User: The target is a leucine-rich repeat-containing N-terminal plant-type domain-containing protein from Pentapetalae.

Target sequence: MHLDIRNNRISGPLPNDFGRLPMLSRALLSGNKITGHIPDSVSRIYRLADLDLSRNQVSGPIPESLGISDLNLSRNALEGNIPDVFGVRSYFTVLDLSYNRLKGPIPKSMASASYIGHLDLSYNHLCGKIPVGDPFDHLEASSFVYNDCLCGKPLKACGY

Starting minibinder: MNAKSEYKVLKYFLKAGVEAIKKRKKNNGDDGDTSDEEIEDMEEILEEDDLSEEEFEKLEEKFKKLGVKIKIEL

Computed backbone of the complex, before any changes:
Amino acid sequence: MHLDIRNNRISGPLPNDFGRLPMLSRALLSGNKITGHIPDSVSRIYRLADLDLSRNQVSGPIPESLGISDLNLSRNALEGNIPDVFGVRSYFTVLDLSYNRLKGPIPKSMASASYIGHLDLSYNHLCGKIPVGDPFDHLEASSFVYNDCLCGKPLKACGY
Amino acid sequence: MNAKSEYKVLKYFLKAGVEAIKKRKKNNGDDGDTSDEEIEDMEEILEEDDLSEEEFEKLEEKFKKLGVKIKIEL
């Protein structure tokens, strides 16, 4: 099942029972006026491989259970920490969290992910050392700029 | 598959699309009786418990006619 509602000025929150679409594999919701939090029920959509909520007014935290290979949450009002949910069995092709209000560190577990094609954490309030590992060894500075105090490759070395 | 629960969630997004059309029409003024008739037809379809593939296709065509792109591929 594919749901495409892109660029339609649709407003209001996502429904709390959004997870009642178990066959949903692709959800393209970008470019609307969607508000509220990402419902925890999204974690129950086991077939969901592509979620694009970019360019909305979504707020609150990123749920801890989003194992989606193509995830675009950019240009929202998301806050809190990036969840530490990555590991050696994690796989993602796209993770775009840019232009939000995310804070705290980049989770060290992101360096254990099996594959990253595109990662963008720019324009947030992140701080700390950028993890070392294969995904991060190939990323450009543009993926990390405009945060509070990120350091380490591909940015300037951490002080002291 | 629990078709009733899935249709409830899908209807949420389709109804949100109709509300976006109604809000745009209110802000831009009257675009005639034709758009009101299309909106009434969509609201009538969306009140049914079940939606066939033909009804989804009808709704998609009506949205497109009114400048809204909503696509659901089952």

Reply: Every structure and effect here is a computed prediction, with no lab measurement behind it.

User: In the first trial, which direction does binding move with the binder swaps S5->A, L10->V and F13->L?

Reply: Sharply downward, by prediction, so the starting design remains the incumbent. F13, on the binder's first helix, nestles among target L3, I5, L14, P15 and F18, a hydrophobic patch that leucine only grazes. V10 loses target L21, while A5 still meets target R20. Shrinking the two large nonpolar side chains probably leaves gaps.

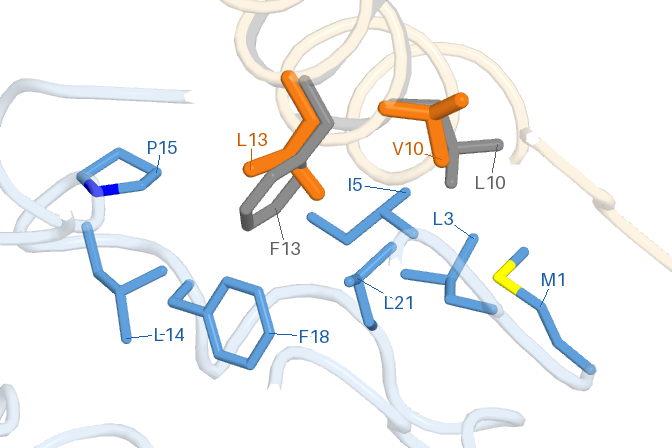
F13->L and L10->V near target M1, L3, F18 and L21, with old side chains gray, new ones orange and target residues blue. Only one of the repeated predictions is pictured each time, with dashes for its possible hydrogen bonds; some don't hold up in repeat predictions, and the text doesn't count them.

User: Is the interaction likely to be reinforced by A20->Q, K23->R and E55->D?

Reply: Yes, the prediction has it reinforced, and this becomes the incumbent. On the first helix, A20 simply touches target I10, whereas Q20 lies against target N8 and R9 and hydrogen-bonds to the target backbone at R9 and I10. R23 also bonds to target R9's backbone, and D55 makes no lasting contact. Long hydrogen-bond donors seem to suit this loop.

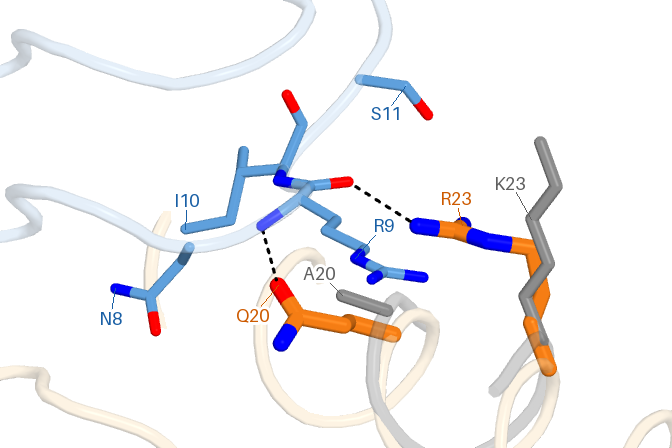
A20->Q and K23->R beside target N8, R9, I10 and S11.

User: Do M1->W, K8->N and E73->V weaken or strengthen binding?

Reply: Neither; predicted binding is steady, and the incumbent stays. Binder W1 and N8 have no stable target contact. On the binder's strand, V73 gives up a side-chain hydrogen bond to target H2 but keeps the backbone pairing, which may matter more.

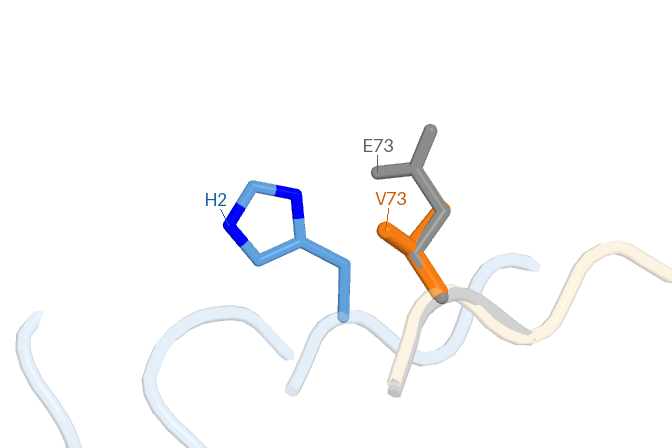
E73->V beside target H2.

User: Is the binder worse than the incumbent after S5->A, V9->I and L10->V?

Reply: Yes, it is predicted to bind worse, so the swaps are dropped. I9 reaches target R20 as A5 slips almost clear of it, and V10 again loses target L21. Valine may be too short to span target M1 and L21 as leucine does.

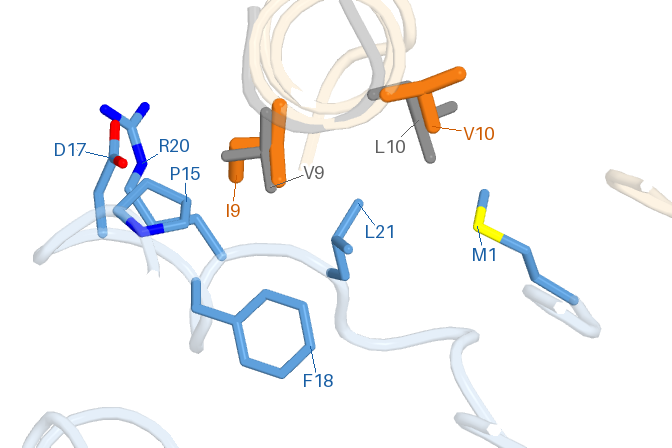
V9->I and L10->V near target M1, F18, R20 and L21.

User: Should F13->Y, R23->K and V68->L be considered a gain-of-binding variant?

Reply: No, it loses a great deal of predicted binding. Y13 trades target L14 for target I10 and brings a hydroxyl into nonpolar surroundings. K23 loses the bond to target R9, and Q20 its bond to target I10. L68, like valine, only skims target N8. Both the hydroxyl and the missing bonds could contribute.

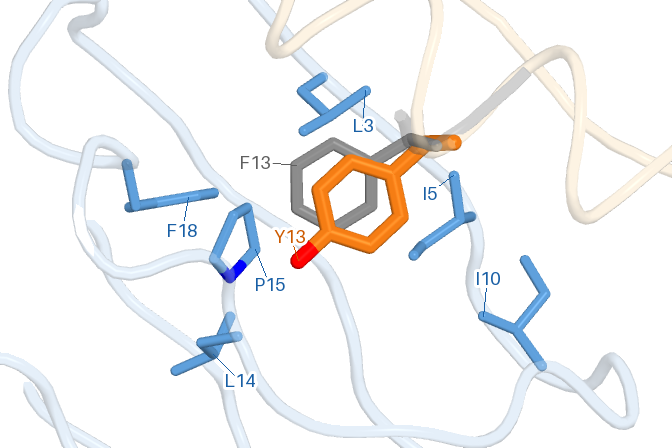
F13->Y among target L3, I5, I10, L14, P15 and F18.

User: Are K69->Q, I70->F and L74->Y harmful or helpful?

Reply: Very harmful, in the prediction. Q69 gains contacts with target D4, I5 and R6, and Y74 settles against target M1. However, F70 loses target I10, and E73 stops resting on target H2. Bulky rings may fit poorly on either side of the strand, though no swap is isolated.

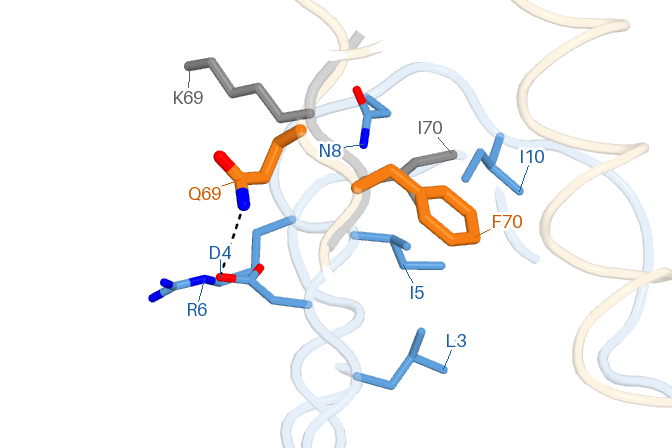
K69->Q and I70->F near target D4, I5, R6, N8 and I10.

User: Which way does binding move with E6->Q, Y12->W and A16->M?

Reply: Downward, as modelled. Q6 adds target M1 and M16 leans on target I10, but W12 lacks tyrosine's hydrogen bond to the backbone of target P13, and F13 loses target P15. Those losses plausibly outweigh the added contact.

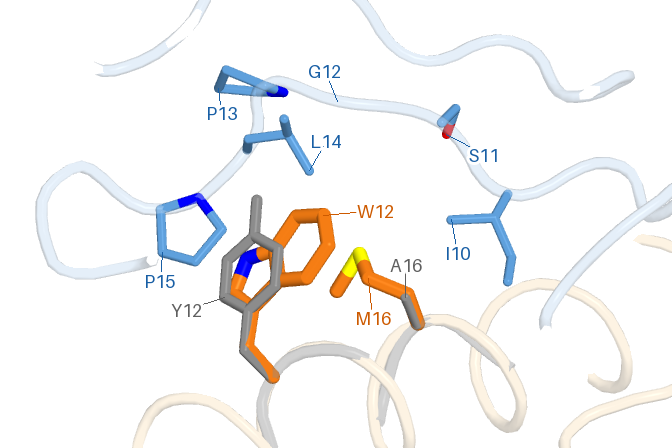
Y12->W and A16->M near target I10, P13 and P15.

User: Are Q20->Y, K69->R and L74->I likely to reinforce the interaction?

Reply: No, they are expected to undermine it. Y20 still lies against target N8 and R9 but loses glutamine's bonds to the target backbone, the likeliest cause. R69 and I74 behave like their predecessors, while E73 loses its packing against target H2.

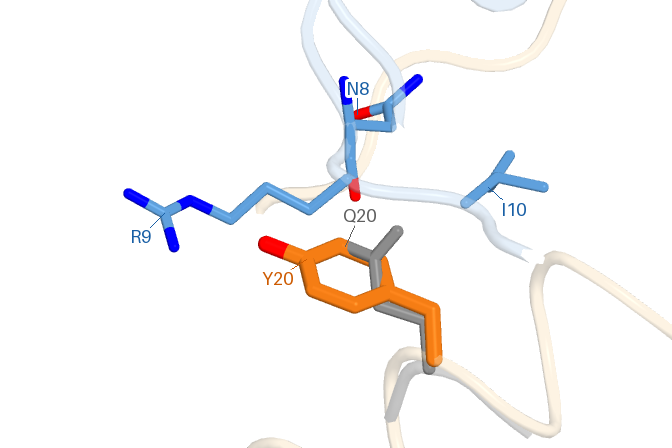
Q20->Y beside target N8, R9 and I10.

User: Do E6->D, K71->P and L74->A weaken or strengthen binding?

Reply: They greatly weaken predicted binding, and no reliable bound arrangement emerges. In the incumbent, E6 touches target L21, L74 brushes target M1, and K71 pairs backbone to backbone with target D4. Proline lacks an amide hydrogen and distorts strands, so it may break that pairing.

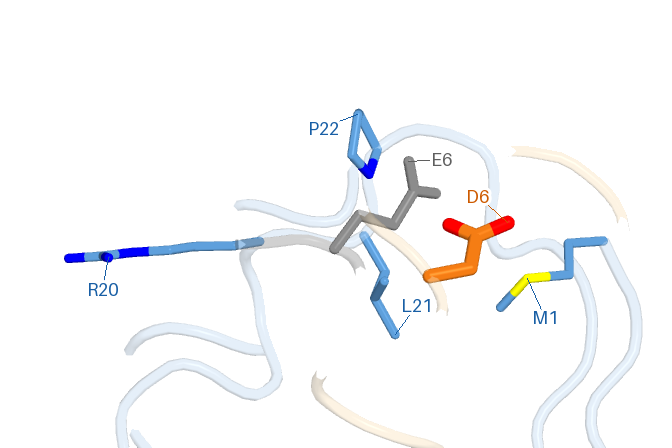
E6->D near target M1, R20, L21 and P22.

User: Is the binder worse than the incumbent after S5->A, R24->T and E47->S?

Reply: No, it is predicted to bind better, and all three swaps carry forward. T24, on the first helix, gains a hydrogen bond to target R9, and removing arginine may also ease charge repulsion there. A5 keeps serine's contact with target R20, while S47 stays out of the interface.

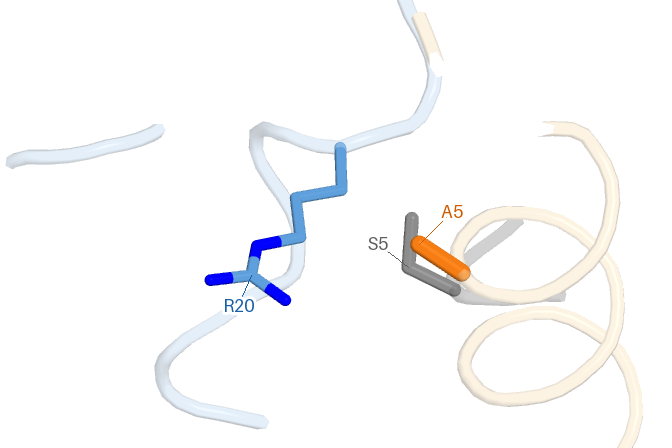
S5->A beside target R20.

User: Do N2->L, N28->E and E73->T make a gain-of-binding variant?

Reply: Yes, it gains predicted binding and becomes the incumbent. L2, in the binder's opening loop, adds a nonpolar contact with target M1. T73 preserves the pairing and packing with target H2, and E28 has no stable target partner. The trial cannot apportion the credit.

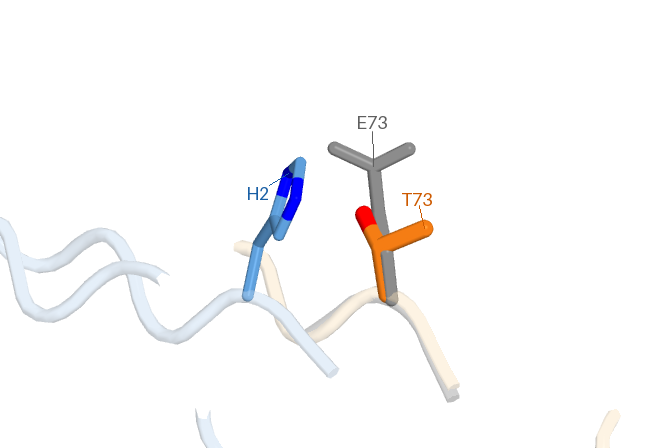
E73->T beside target H2.

User: Are A3->S, K71->T and T73->I harmful or helpful?

Reply: Neither, by prediction, so the incumbent holds. T71 and I73 keep their backbone bonds to target D4 and H2, and S3 remains unengaged. L2 loses target M1 without evident cost, so that contact may not explain the previous gain.

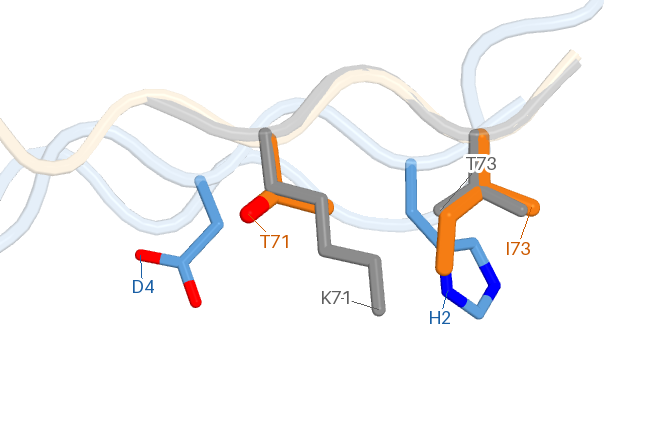
K71->T and T73->I opposite target H2 and D4.

User: Which direction does binding move with V9->I, M42->L and K71->T?

Reply: Nowhere; computed binding stays flat, and nothing is kept. I9 picks up target R20 as A5 releases it, L42 is off the interface, and T71 stays paired. With I9 tolerated here and A5 already adopted, L10->V looks the likeliest culprit in their earlier joint trial.

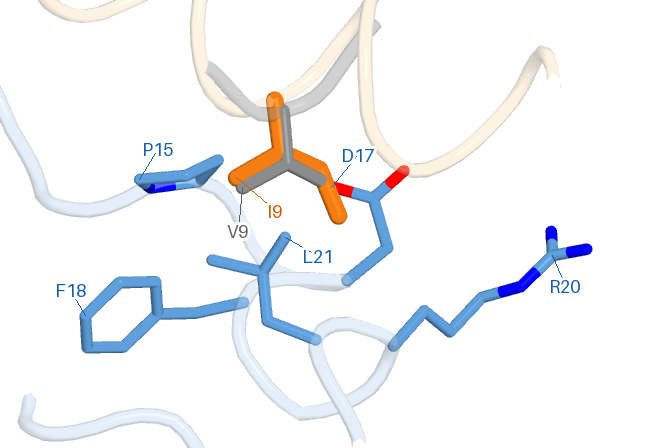
V9->I near target D17, F18, R20 and L21.

User: Is the interaction likely to be reinforced by G32->S, E40->K and K71->T?

Reply: No, the prediction leaves it as is, and the incumbent stays. Binder positions 32 and 40 make no lasting target contact before or after. T71 again bonds to target D4 through its backbone, which threonine offers as readily as lysine.

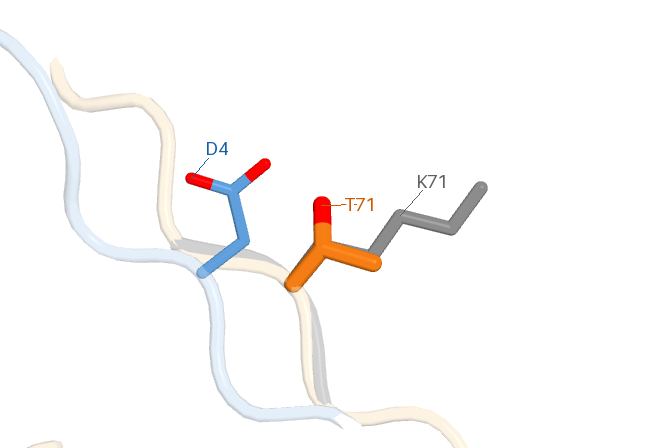
K71->T opposite target D4.

User: Do F13->A, K69->M and I72->Q weaken or strengthen binding?

Reply: They weaken modelled binding severely, leaving no trustworthy placement for the binder. Alanine removes the ring that fills the target's hydrophobic patch, and glutamine puts a polar group where I72 meets target L3. Either could be costly.

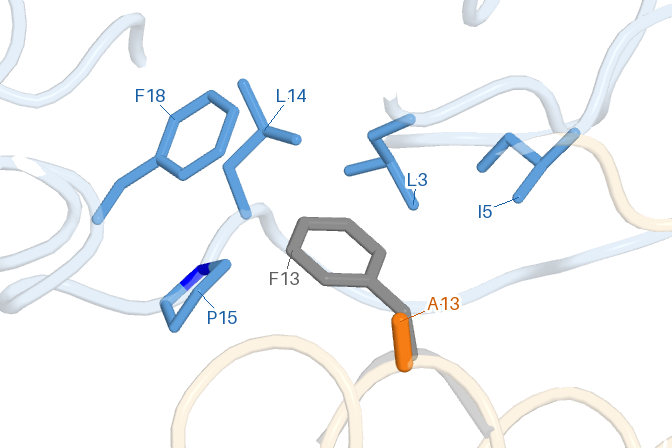
F13->A, laid onto the incumbent's pose, among target L3, I5, L14, P15 and F18.

User: Is the binder worse than the incumbent after K8->E, K69->L and T73->I?

Reply: No, it is expected to bind about the same, so the incumbent stands. E8 loses only a glancing contact with target D17. L69 and I73 retain their bonds to target N8 and H2, presumably because these use the binder's backbone.

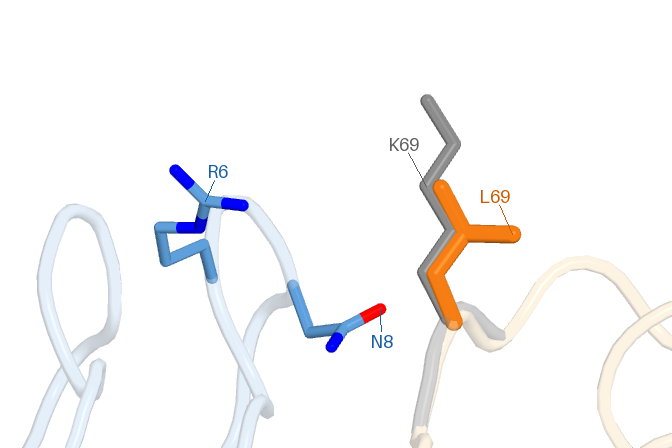
K69->L near target R6 and N8.

User: Should Q20->F, K69->R and L74->K count as a gain-of-binding variant?

Reply: No, predicted binding falls steeply. F20 touches target N8 and R9, but its ring cannot replace glutamine's hydrogen bonds, a probable cause. R69 and K74 keep the previous contacts, while I70 loses target I10 and T73 no longer rests against target H2.

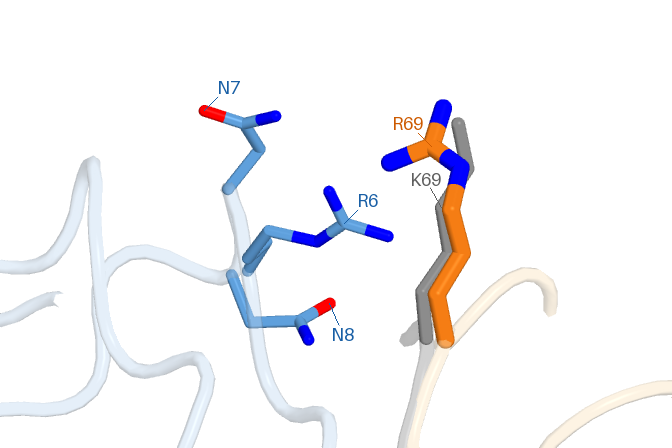
K69->R near target R6, N7 and N8.

User: Which design is best overall, and what does this target want?

Reply: The best carries N2->L, S5->A, A20->Q, K23->R, R24->T, N28->E, E47->S, E55->D and E73->T. Its interface is confidently modelled, and it is predicted to bind far better than the start.

Final sequence: MLAKAEYKVLKYFLKAGVEQIKRTKKNEGDDGDTSDEEIEDMEEILSEDDLSEEDFEKLEEKFKKLGVKIKITL

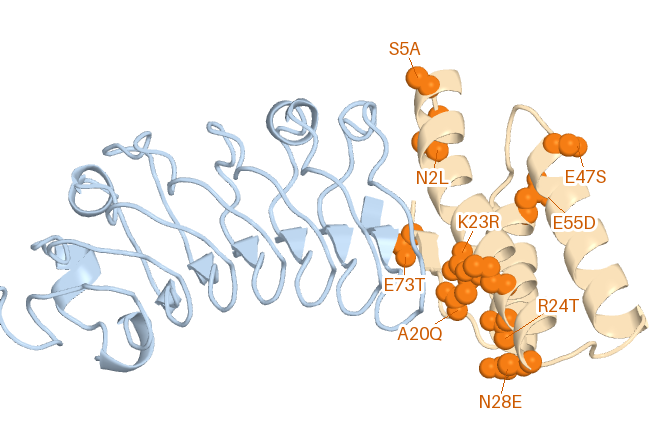
The final complex, with the target pale blue, the binder pale orange and side chains that differ from the start as orange spheres.

The predictions favor a helix that covers the target's hydrophobic patch with phenylalanine at binder position 13, leucine at 10 and valine or isoleucine at 9. They also favor hydrogen-bonding side chains along the target's loop: in the final design, Y12 reaches target P13, Q20 target R9 and I10, R23 target S11, and T24 target R9.

Binder positions 69, 71 and 73 bond through their backbones to target N8, D4 and H2 and accept several side chains, while I70 and I72 supply nonpolar packing.

Because swaps come in groups, the cautions are inferences: avoid smaller or more polar residues at binder position 13, valine at 10, tryptophan at 12, aromatic rings at 20 or 70, proline at 71 and a polar residue at 72.